# Minibinder designs against PxpB

The target was the 5-oxoprolinase subunit PxpB from Acidobacteriota.

Target sequence, possibly a single domain: MKRGAAKIYSLGENALTVSFGDEISLATNERVLNLASRFERENHFKGFVEIVPTYTSLTIFYDVPTVRKNFPEFATAFDAVKNFAETALRQTVETVENKQRRLIEISVDFSSEFAPDLEFIATEKNLSAEVVIEIFTARTYRVFMLGFLPGFAYMGEVDERISVPRKQNPRELVPQGSVGIAGRQTGIYSLASPGGWQIIGRTDARLFTPELDVPTFLQAGDEVKFSRATKFRRM

Starting binder sequence: MSRREREFLYRFARRGLANVAFMEILGNERAEELEEAVRAFERRLDASDDSDPADLFEVAAYLDDFLDRNIPPIVDRRRR

The predicted pose of the binder on its target:
Amino acid sequence: MKRGAAKIYSLGENALTVSFGDEISLATNERVLNLASRFERENHFKGFVEIVPTYTSLTIFYDVPTVRKNFPEFATAFDAVKNFAETALRQTVETVENKQRRLIEISVDFSSEFAPDLEFIATEKNLSAEVVIEIFTARTYRVFMLGFLPGFAYMGEVDERISVPRKQNPRELVPQGSVGIAGRQTGIYSLASPGGWQIIGRTDARLFTPELDVPTFLQAGDEVKFSRATKFRRM
Amino acid sequence: MSRREREFLYRFARRGLANVAFMEILGNERAEELEEAVRAFERRLDASDDSDPADLFEVAAYLDDFLDRNIPPIVDRRRR
């Protein structure tokens, strides 16, 4: 089996994108993460700014004046950074063991107060709400990428037996901490926002803490397991 | 707005542009619309010594919802 060749093209004036194709899969995403690891070393090229992975691509941001100053042998900053990306691609290793993946457990309250769409899913799938929760919590979910919302992570794959499409009419406000399903994806609203995911519970976990050195709790490549919160009963 | 919040919002904007590229890779017709929105966000951030950070995070939430509505579900797209 031969994997498709990566394609490299510009993104505006100060970035380039390495594309591994349009197939959204674990295999393609592993190629993204492997390339990203080549750029996470301290010894970056002069003018490096940041990398941003998506499901199937890695975008490299750079400071044009710095790159041009330090690499005048290339006609453009893009040509210099493209050369660095091509070098990193040639250094690609085979499938990497996931020894660096974290397993993160997140406690979720699935009570009806926090789960406005749980009964909808149960009805659509001809299951009880209790069985929906059991199926959902039985799986570990991979973080494929972070979204725009600080700390929001797109995770999958949700079991087909409880998979439902996003709402046709999104809610104007989904509370922070709401746990949702959209197709084979799950995620947690890190901040209160509009949204169309089917909401099945809520967590108190803090997904975004701007005071921390690493302000986003979840990262691409993490594995997440959800557990059922148990309310403390008072006497 | 704190310096850390401003720095994170700039990183967030770069995530937006990378996702525009991702939408283009998928052939999504609304990629240009997202790009316009992310660049408008950048311009607001550039201008925002005075910006209420809640407003910028709210715009970020709308952009994330926009992306979510315009990428395909993981499983059905990959299966034949």
């Amino acid at each position: 089996m031969k994997r498709g060749a990566a394609k490299i093209y510009s993104l505006g004036e100060n970035a380039l994108t390495v594309s591994f194709g349009d197939e959204i899969s674990l295999a393609t995403n592993e190629r993204v993460l492997n390339l990203a690891s080549r750029f996470e070393r301290e010894n970056h090229f002069k003018g490096f700014v940041e990398i941003v992975p998506t499901y199937t691509s890695l975008t490299i941001f750079y400071d044009v004046p710095t790159v041009r100053k330090n690499f005048p042998e290339f006609a453009t900053a893009f040509d210099a950074v493209k050369n660095f990306a091509e070098t990193a691609l040639r250094q690609t290793v085979e499938t990497v063991e996931n020894k660096q993946r974290r397993l993160i457990e997140i406690s979720v309250d699935f009570s009806s107060e926090f789960a406005p769409d749980l009964e909808f899913i149960a009805t659509e799938k001809n299951l009880s709400a209790e069985v929906v929760i059991e199926i959902f919590t039985a799986r570990t979910y991979r973080v494929f990428m972070l979204g725009f919302l600080p700390g929001f992570a797109y995770m999958g794959e949700v079991d087909e037996r409880i998979s439902v499409p996003r709402k046709q009419n999104p809610r104007e406000l989904v509370p922070q901490g709401s746990v949702g399903i959209a197709g084979r994806q799950t995620g947690i609203y890190s901040l209160a926002s509009p949204g169309g995911w089917q909401i099945i519970g809520r967590t108190d976990a803090r997904l975004f803490t701007p005071e921390l050195d690493v302000p986003t709790f979840l990262q691409a490549g993490d594995e997440v397991k959800f557990s059922r919160a148990t309310k403390f009963r008072r006497m | 707005m704190s310096r850390r919040e401003r720095e994170f919002l700039y990183r967030f904007a770069r995530r937006g542009l990378a996702n525009v590229a991702f939408m283009e890779i998928l052939g999504n017709e609304r990629a240009e619309e997202l790009e316009e929105a992310v660049r408008a966000f950048e311009r607001r951030l550039d201008a925002s010594d005075d910006s209420d950070p809640a407003d910028l995070f709210e715009v970020a939430a709308y952009l994330d919802d926009f992306l979510d509505r315009n990428i395909p579900p993981i499983v059905d797209r990959r299966r034949r």

All structures and binding effects described here came from computational prediction, with nothing measured experimentally.

## Helix 3 and the middle of helix 1

Design 1 made the replacements F57L, D65N, D68Y and I74A in the starting sequence. Binder Phe57 had touched target Pro150, Leu191 and Phe208, and Ile74 a patch around target Tyr55. Both aspartates had paired with target Arg166, and Asp68 also hydrogen-bonded to target Trp197. The set was predicted to be neutral and was not kept. Tyr68 only grazed the target and the other new residues made no lasting contact, losses that left the tie unexplained.

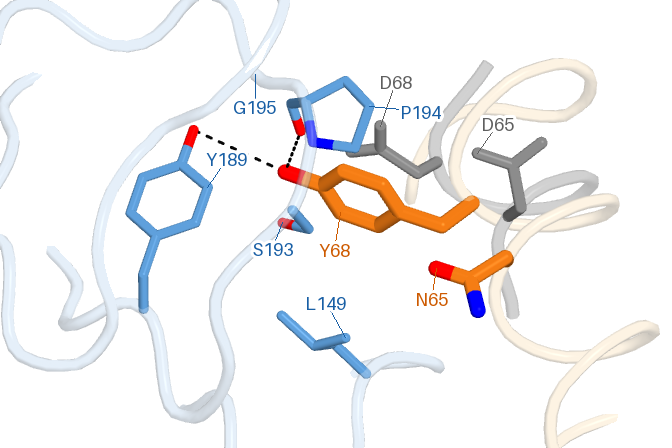
D68Y and D65N near target Leu149, Tyr189 and Gly195, with the old binder overlaid on the new pose (old side chains gray, new orange, target blue). These views use one predicted model apiece and draw its polar contacts as dashes; only those that persist from model to model count as bonds in the text.

Design 2 combined A18M with D65N. Binder Ala18 had rested against target Val52 and Thr59, and Asp65 had bridged to target Arg166. The pair was predicted to destabilize the complex severely, and no reliable pose emerged. Since D65N had been tolerated in design 1, the likelier cause was a methionine too long for alanine's space.

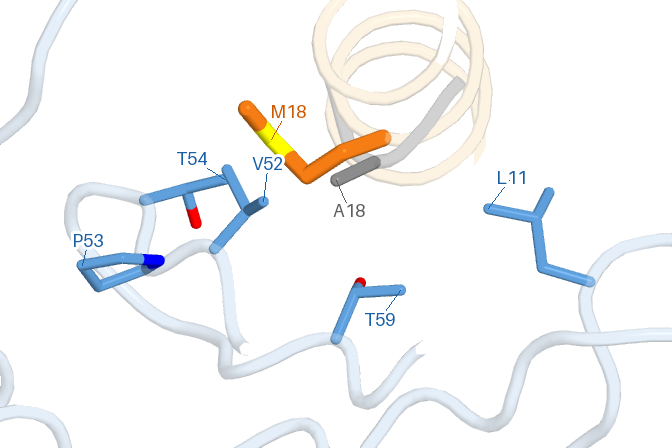
A18M beside target Val52, Thr54 and Thr59.

Design 3 tried A18V at the same site, along with D64N. Binder Asp64 had hydrogen-bonded to the backbone of target Phe148 and Leu149. This design ranked lower. Val18 additionally reached target Phe61, but Asn64 kept only the Leu149 bond, and binder Phe22 lost target Ile24 and Thr56. Either crowding by valine or asparagine's weaker acceptance of backbone hydrogen bonds could have contributed.

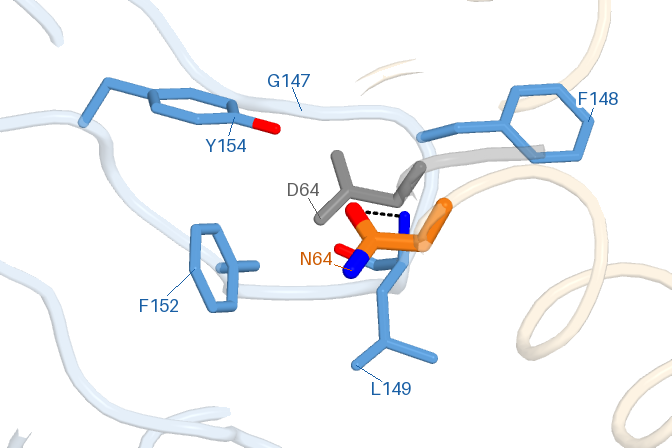
D64N beside target Gly147, Phe148 and Leu149.

Design 4 paired A60L, at a binder residue that only brushed target Phe148 and Leu149, with D68E, at the aspartate between target Tyr154, Arg166 and Trp197. Predicted binding was essentially unchanged, so the parent sequence stayed. Leu60 reached target Pro150, and Glu68 preserved both the salt bridge and the hydrogen bond, suggesting room for either acid.

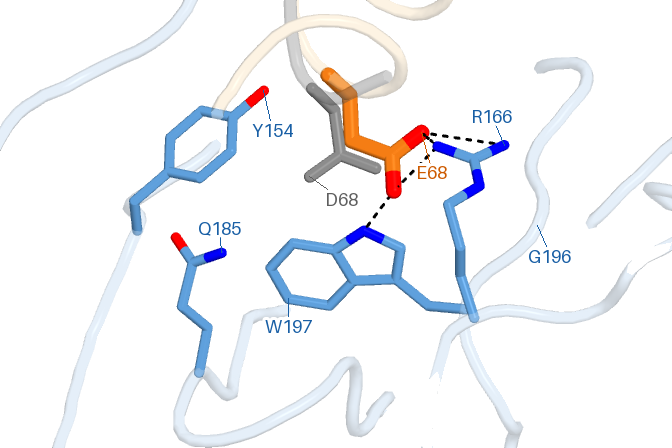
D68E among target Tyr154, Arg166 and Trp197.

Design 5 carried F22M, L26V, Y62W and D65R. Binder Phe22 had covered target Ile24 and Thr54 through Thr56, and Leu26 had touched target Asp22 and Ile24. Tyr62 had skimmed target Pro194, while Asp65 paired with target Arg166. The design ranked level with the parent sequence and was set aside. Met22 retained target Thr54 and Tyr55, Val26 retained Asp22, Trp62 had no steady partner, and Arg65 lay against Pro194. The Asp65 salt bridge again appeared dispensable.

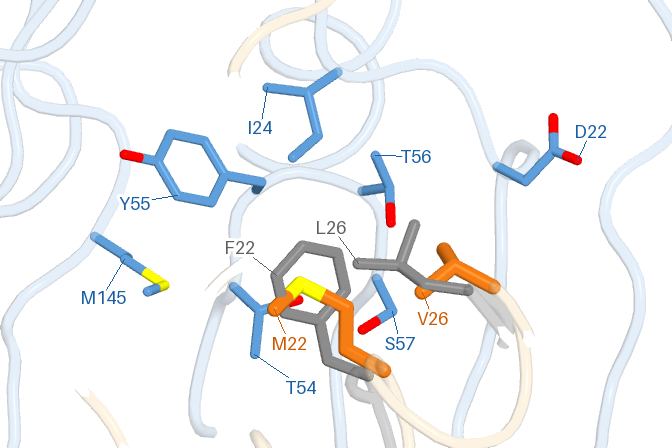
F22M and L26V near target Asp22, Ile24, Thr54 and Tyr55.

## Around target Phe148 and the interface edges

Design 6 introduced A60N and R79Q. Binder Ala60 had been at the fringe of target Phe148 and Leu149, and Arg79 had no regular partner. The replacements were predicted to boost binding, and this became the parent sequence. Neither new side chain held a steady contact, but the pose shifted. Binder Asn19 now hydrogen-bonded to the target Leu146 backbone, and binder Val20 and Met23 met target Phe148 as Phe12 left it. The benefit may have come from this reseating.

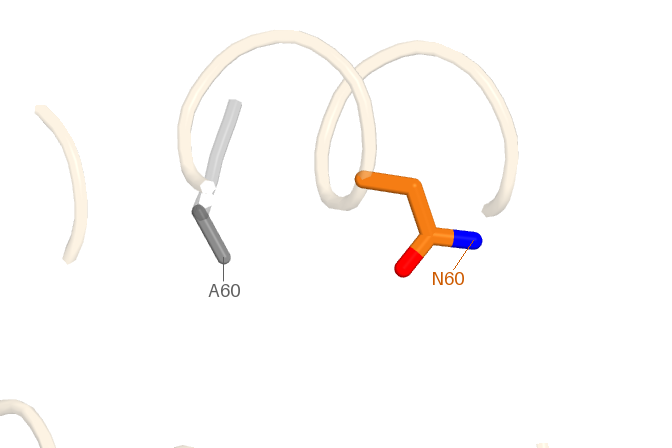
A60N with the old binder overlaid on the new pose, and no target residue near enough to draw.

Design 7 added R39Y and L67F. Binder Arg39 had grazed target Leu11 and Gly12, and Leu67 had packed against target Leu149 and Pro150. By the model, it was less likely to bind. Tyr39 made no lasting contact, while Phe67 met target Phe148 and Leu149. Binder Asn19, Val20 and Met23 all lost Phe148, perhaps displaced by the larger ring.

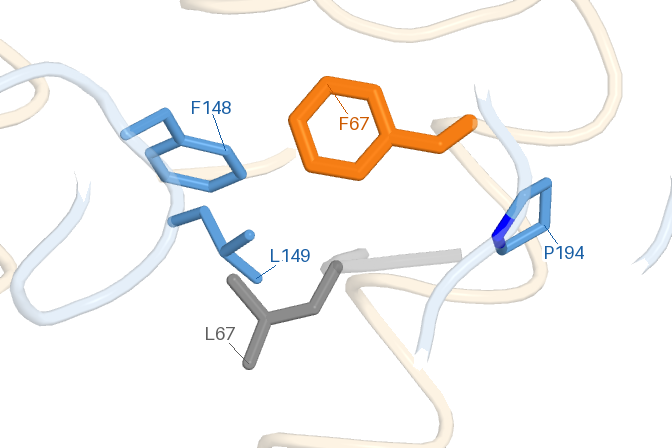
L67F near target Phe148 and Leu149, with the old binder overlaid on the new pose.

Design 8 comprised F12Y, F22Y, P73H and I74V. Binder Phe12 had touched target Pro150, Phe22 the patch around target Tyr55, Pro73 target Arg166, and Ile74 target Met145, Phe148 and Tyr154. It ranked far lower. In a shifted pose, Tyr12 gained a hydrogen bond to the target Gly151 backbone, but Tyr22 lost target Ile24 and Met145, and His73 and Val74 scarcely reached the target. Lost hydrophobic packing and the broken bond from binder Asn19 plausibly outweighed the gain.

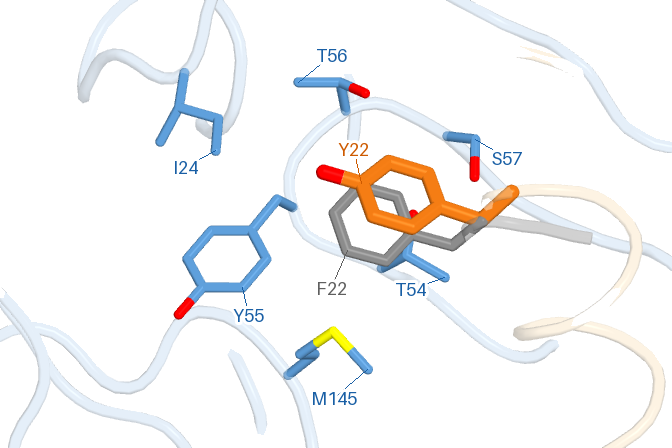
F22Y beside target Ile24, Tyr55 and Met145.

Design 9 tested R4H and D64A. Binder Arg4 had formed a salt bridge with target Asp213, whereas Asp64 had no steady contact in this parent sequence. The predicted effect was neutral, and neither replacement was retained. His4 hydrogen-bonded to the backbone of target Pro210 and Leu212, possibly offsetting the lost charge pair, and Ala64 remained unengaged.

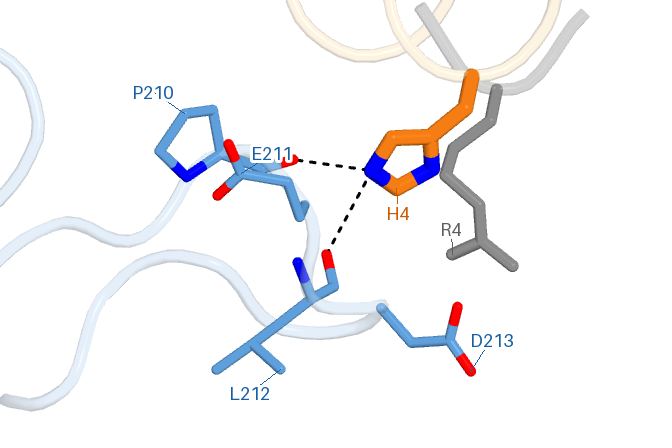
R4H beside target Pro210, Leu212 and Asp213.

## Helix 1 along the target's strands

Design 10 brought together R11Y, F22P, R39L and R77S. Binder Arg11 had lain against target Glu50, Phe22 against the Tyr55 patch, and Arg39 loosely near target Gly12, while Arg77 bridged to target Asp22. The combination was predicted to be strongly deleterious. The pose moved, Pro22 kept only target Thr54 and Met145, Tyr11 and Leu39 made glancing contacts, and Ser77 made no steady one. Proline may also have distorted helix 1, since it cannot donate a backbone hydrogen bond.

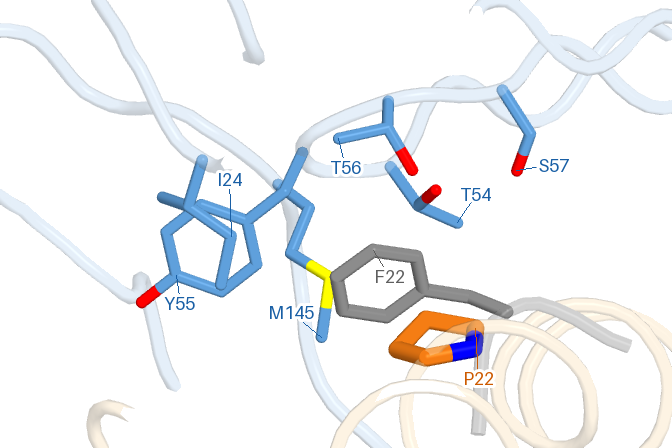
F22P near target Thr54, Tyr55 and Met145.

Design 11 contained L17D and F66M. Binder Leu17 had lightly touched target Leu11 and Phe61, and Phe66 had packed against target Phe148. Predicted binding was sharply diminished, with no dependable pose. A charge beside nonpolar residues could have been costly, as could losing the aromatic ring.

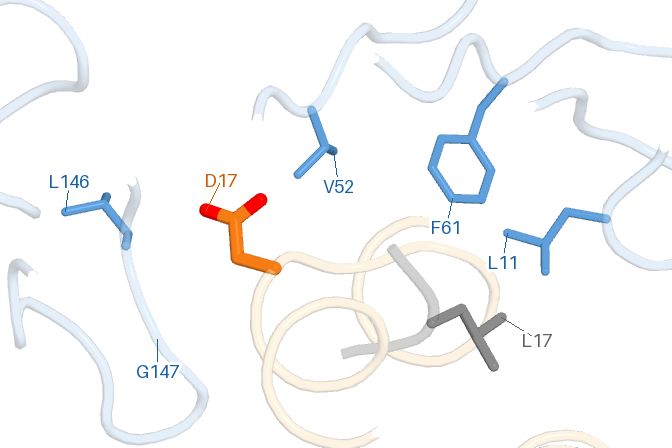
L17D near target Leu11, Val52 and Phe61, with the variant overlaid on the parent's pose.

Design 12 joined R14Y to V38L. Binder Arg14 had lain across target Val49 and Phe61 and paired with target Glu50, while Val38 just reached target Phe148. The model rated it much less likely to bind and could not place it confidently. Tyrosine cannot supply arginine's charge, a possible cause, although the bulkier leucine could not be excluded.

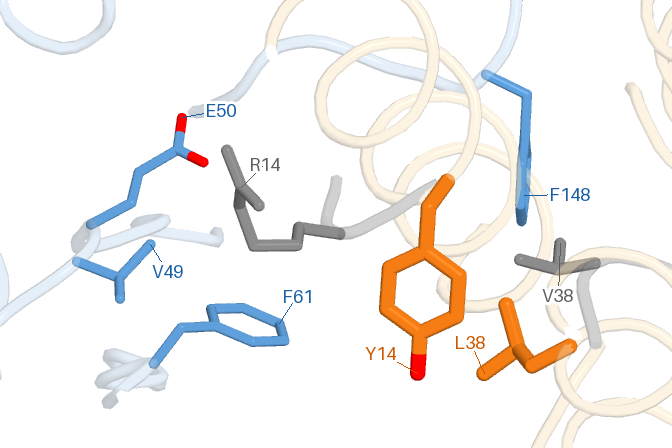
R14Y and V38L near target Glu50, Phe61 and Phe148, with the variant overlaid on the parent's pose.

## Side chains facing the Met145 to Phe148 segment

Design 13 made the replacements V38I and I71F at two binder residues facing target Phe148, Val38 loosely and Ile71 directly. They were predicted to destabilize the complex. Ile38 remained marginal, while Phe71 lay against target Ile24, Tyr55 and Gln185 in a shifted pose. Binder Val20 and Met23 also left Phe148, so the new packing may have come at that ring's expense.

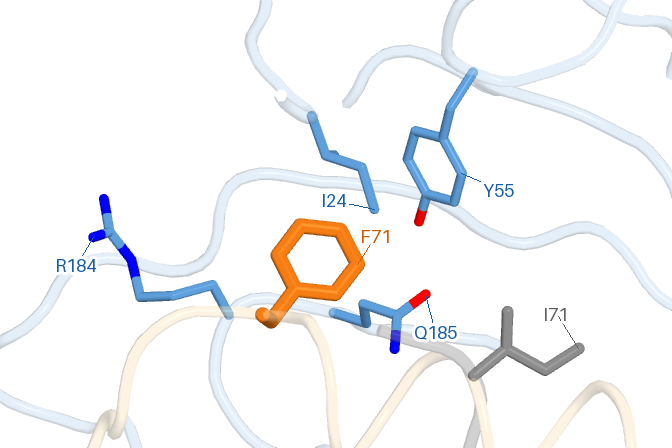
I71F near target Ile24, Tyr55 and Gln185, with the old binder overlaid on the new pose.

Design 14 introduced L34E and I74N. Both original binder residues had packed against target Phe148, and Ile74 also touched target Met145 and Tyr154. The design ranked below the parent sequence. Neither polar side chain found a steady partner, and binder Val20, Met23 and Ile71 lost Phe148, consistent with a disrupted hydrophobic cluster.

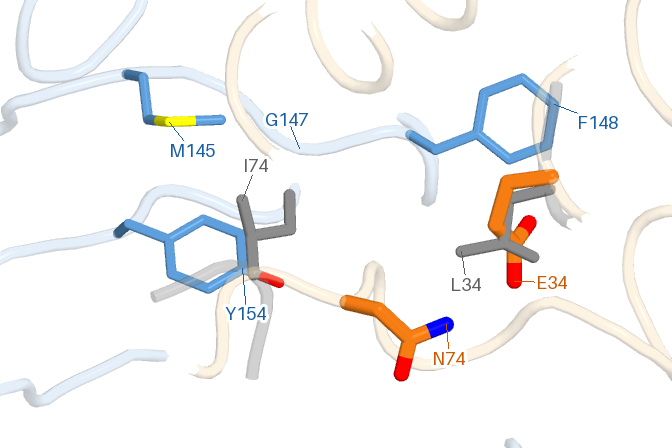
I74N and L34E near target Met145, Phe148 and Tyr154.

Design 15 combined N19Q, L34V, D68E and I74A. Binder Asn19 had bonded to the target Leu146 backbone and, like Leu34 and Ile74, touched target Phe148. Asp68 had only brushed target Pro194. A large loss of binding was predicted. Gln19 kept the bond and Glu68's backbone bonded to target Arg166, but the pose shifted, Val34 hardly reached Phe148, and Ala74 moved to target Tyr55. Smaller side chains probably left Phe148 poorly covered, though I74A had been tolerated in design 1, on the earlier parent sequence.

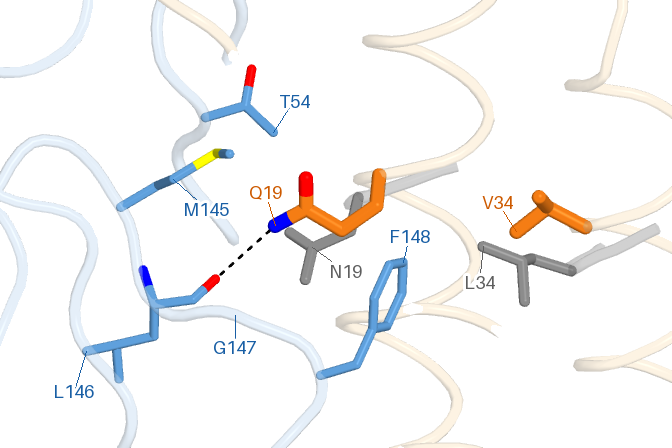
N19Q and L34V near target Met145, Leu146 and Phe148.

Design 16 carried A18W and I74Y. Binder Ala18 had faced target Val52 and Thr59, and Ile74 target Met145, Phe148 and Tyr154. It ranked far lower. The binder adopted a different pose, with Trp18 out of steady contact and Tyr74 hydrogen-bonded to target Gln185. Every design that enlarged position 18 had fared worse, suggesting a tight space, although none changed it alone.

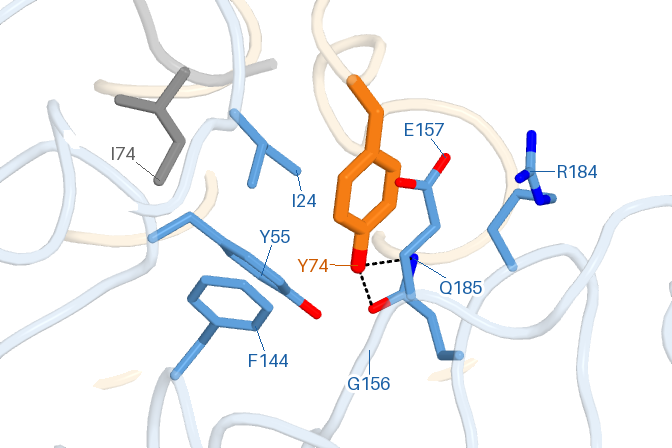
I74Y near target Ile24, Glu157 and Gln185, with the old binder overlaid on the new pose.

## The helix 1 face and its helix 3 neighbors

Design 17 paired N19E, at the binder residue bonded to the target Leu146 backbone, with L26F, beside target Asp22. The replacements were predicted to diminish binding greatly. In a shifted pose, Glu19 bonded instead to target Tyr154 and the Phe148 backbone, and Phe26 added target Ile24 while binder Phe22 lost it. Unlike an amide, a charged carboxylate cannot donate a hydrogen bond, which may have forced the rearrangement.

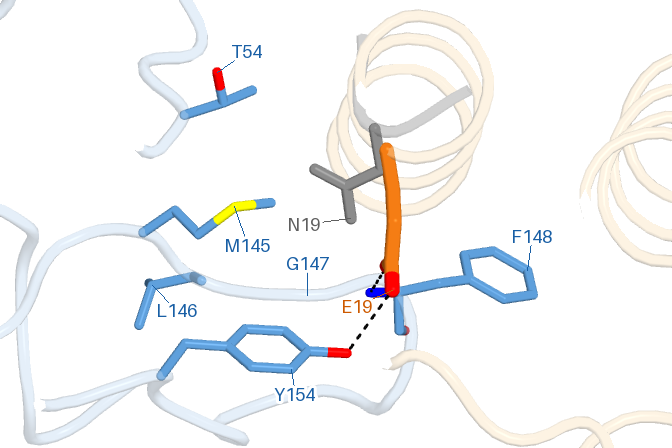
N19E near target Leu146, Phe148 and Tyr154.

Design 18 comprised F8L, R15T, F57Y and P72V. Binder Phe8 had touched target Pro150, Phe208 and Pro215, and Arg15 target Val52 and Leu146. Phe57 had no steady contact, and Pro72 only skimmed target Tyr154 and Arg166. The set was predicted to stabilize the complex and was kept. The pose shifted, and Leu8 traded target Pro150 for Pro210. Thr15 added target Gly147, Tyr57 covered target Pro150 and Phe208, and Val72 packed against target Arg166, Ala182 and Trp197. Broader packing was a plausible reason, though no single replacement could be credited.

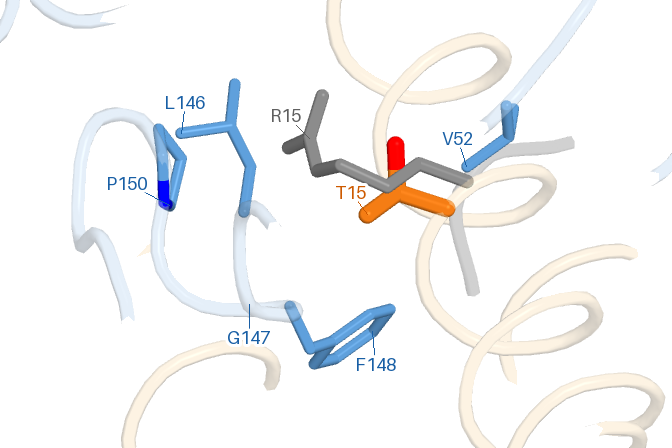
R15T beside target Val52, Leu146 and Gly147.

## What the predictions favored

Design 18 was the best overall. It carried F8L, R15T, F57Y, A60N, P72V and R79Q, ranked far above the start, and had a confidently predicted interface.

Final binder sequence: MSRRERELLYRFARTGLANVAFMEILGNERAEELEEAVRAFERRLDASDDSDPADLYEVNAYLDDFLDRNIVPIVDRRQR

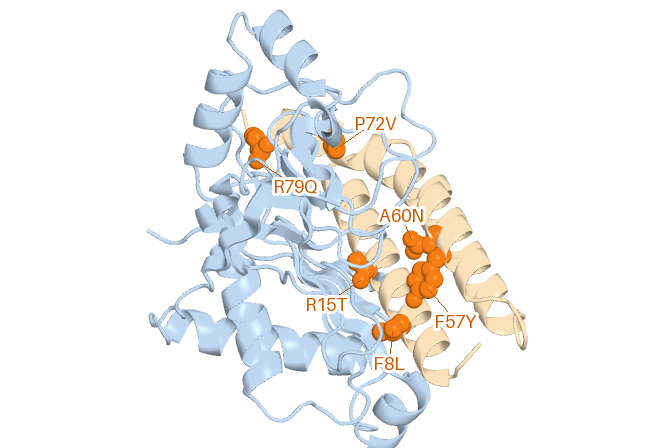
The final complex, with the target pale blue, the binder pale orange and side chains that differ from the start as orange spheres.

On helix 1, the predictions favored a small residue at binder position 18 against target Val52 and Thr59, and an amide at 19 for the Leu146 backbone. They also favored a large nonpolar side chain at 22 over target Tyr55, with methionine tolerated, and arginine at 14 beside target Glu50.

Hydrophobic cover mattered in the models, though its source varied with the pose. In the final complex, binder Phe41, Leu63 and Leu67 surrounded target Phe148, while Leu8, Phe12 and Tyr57 covered the Pro150 and Phe208 patch, and Val72 met Trp197. Binder Asn60 and Asp64 bonded to the backbone of target Phe148 and Leu149, Asp68 engaged target Arg166 and Trp197, and Gln79 reached target Glu157 and Gln185. Salt bridges from binder positions 4, 65 and 68 appeared negotiable.

With the caveat that replacements always came in groups, the predictions argued against bulk at binder position 18, acids at 17, 19 or 34, proline or tyrosine at 22, and changes that loosened the packing around target Phe148.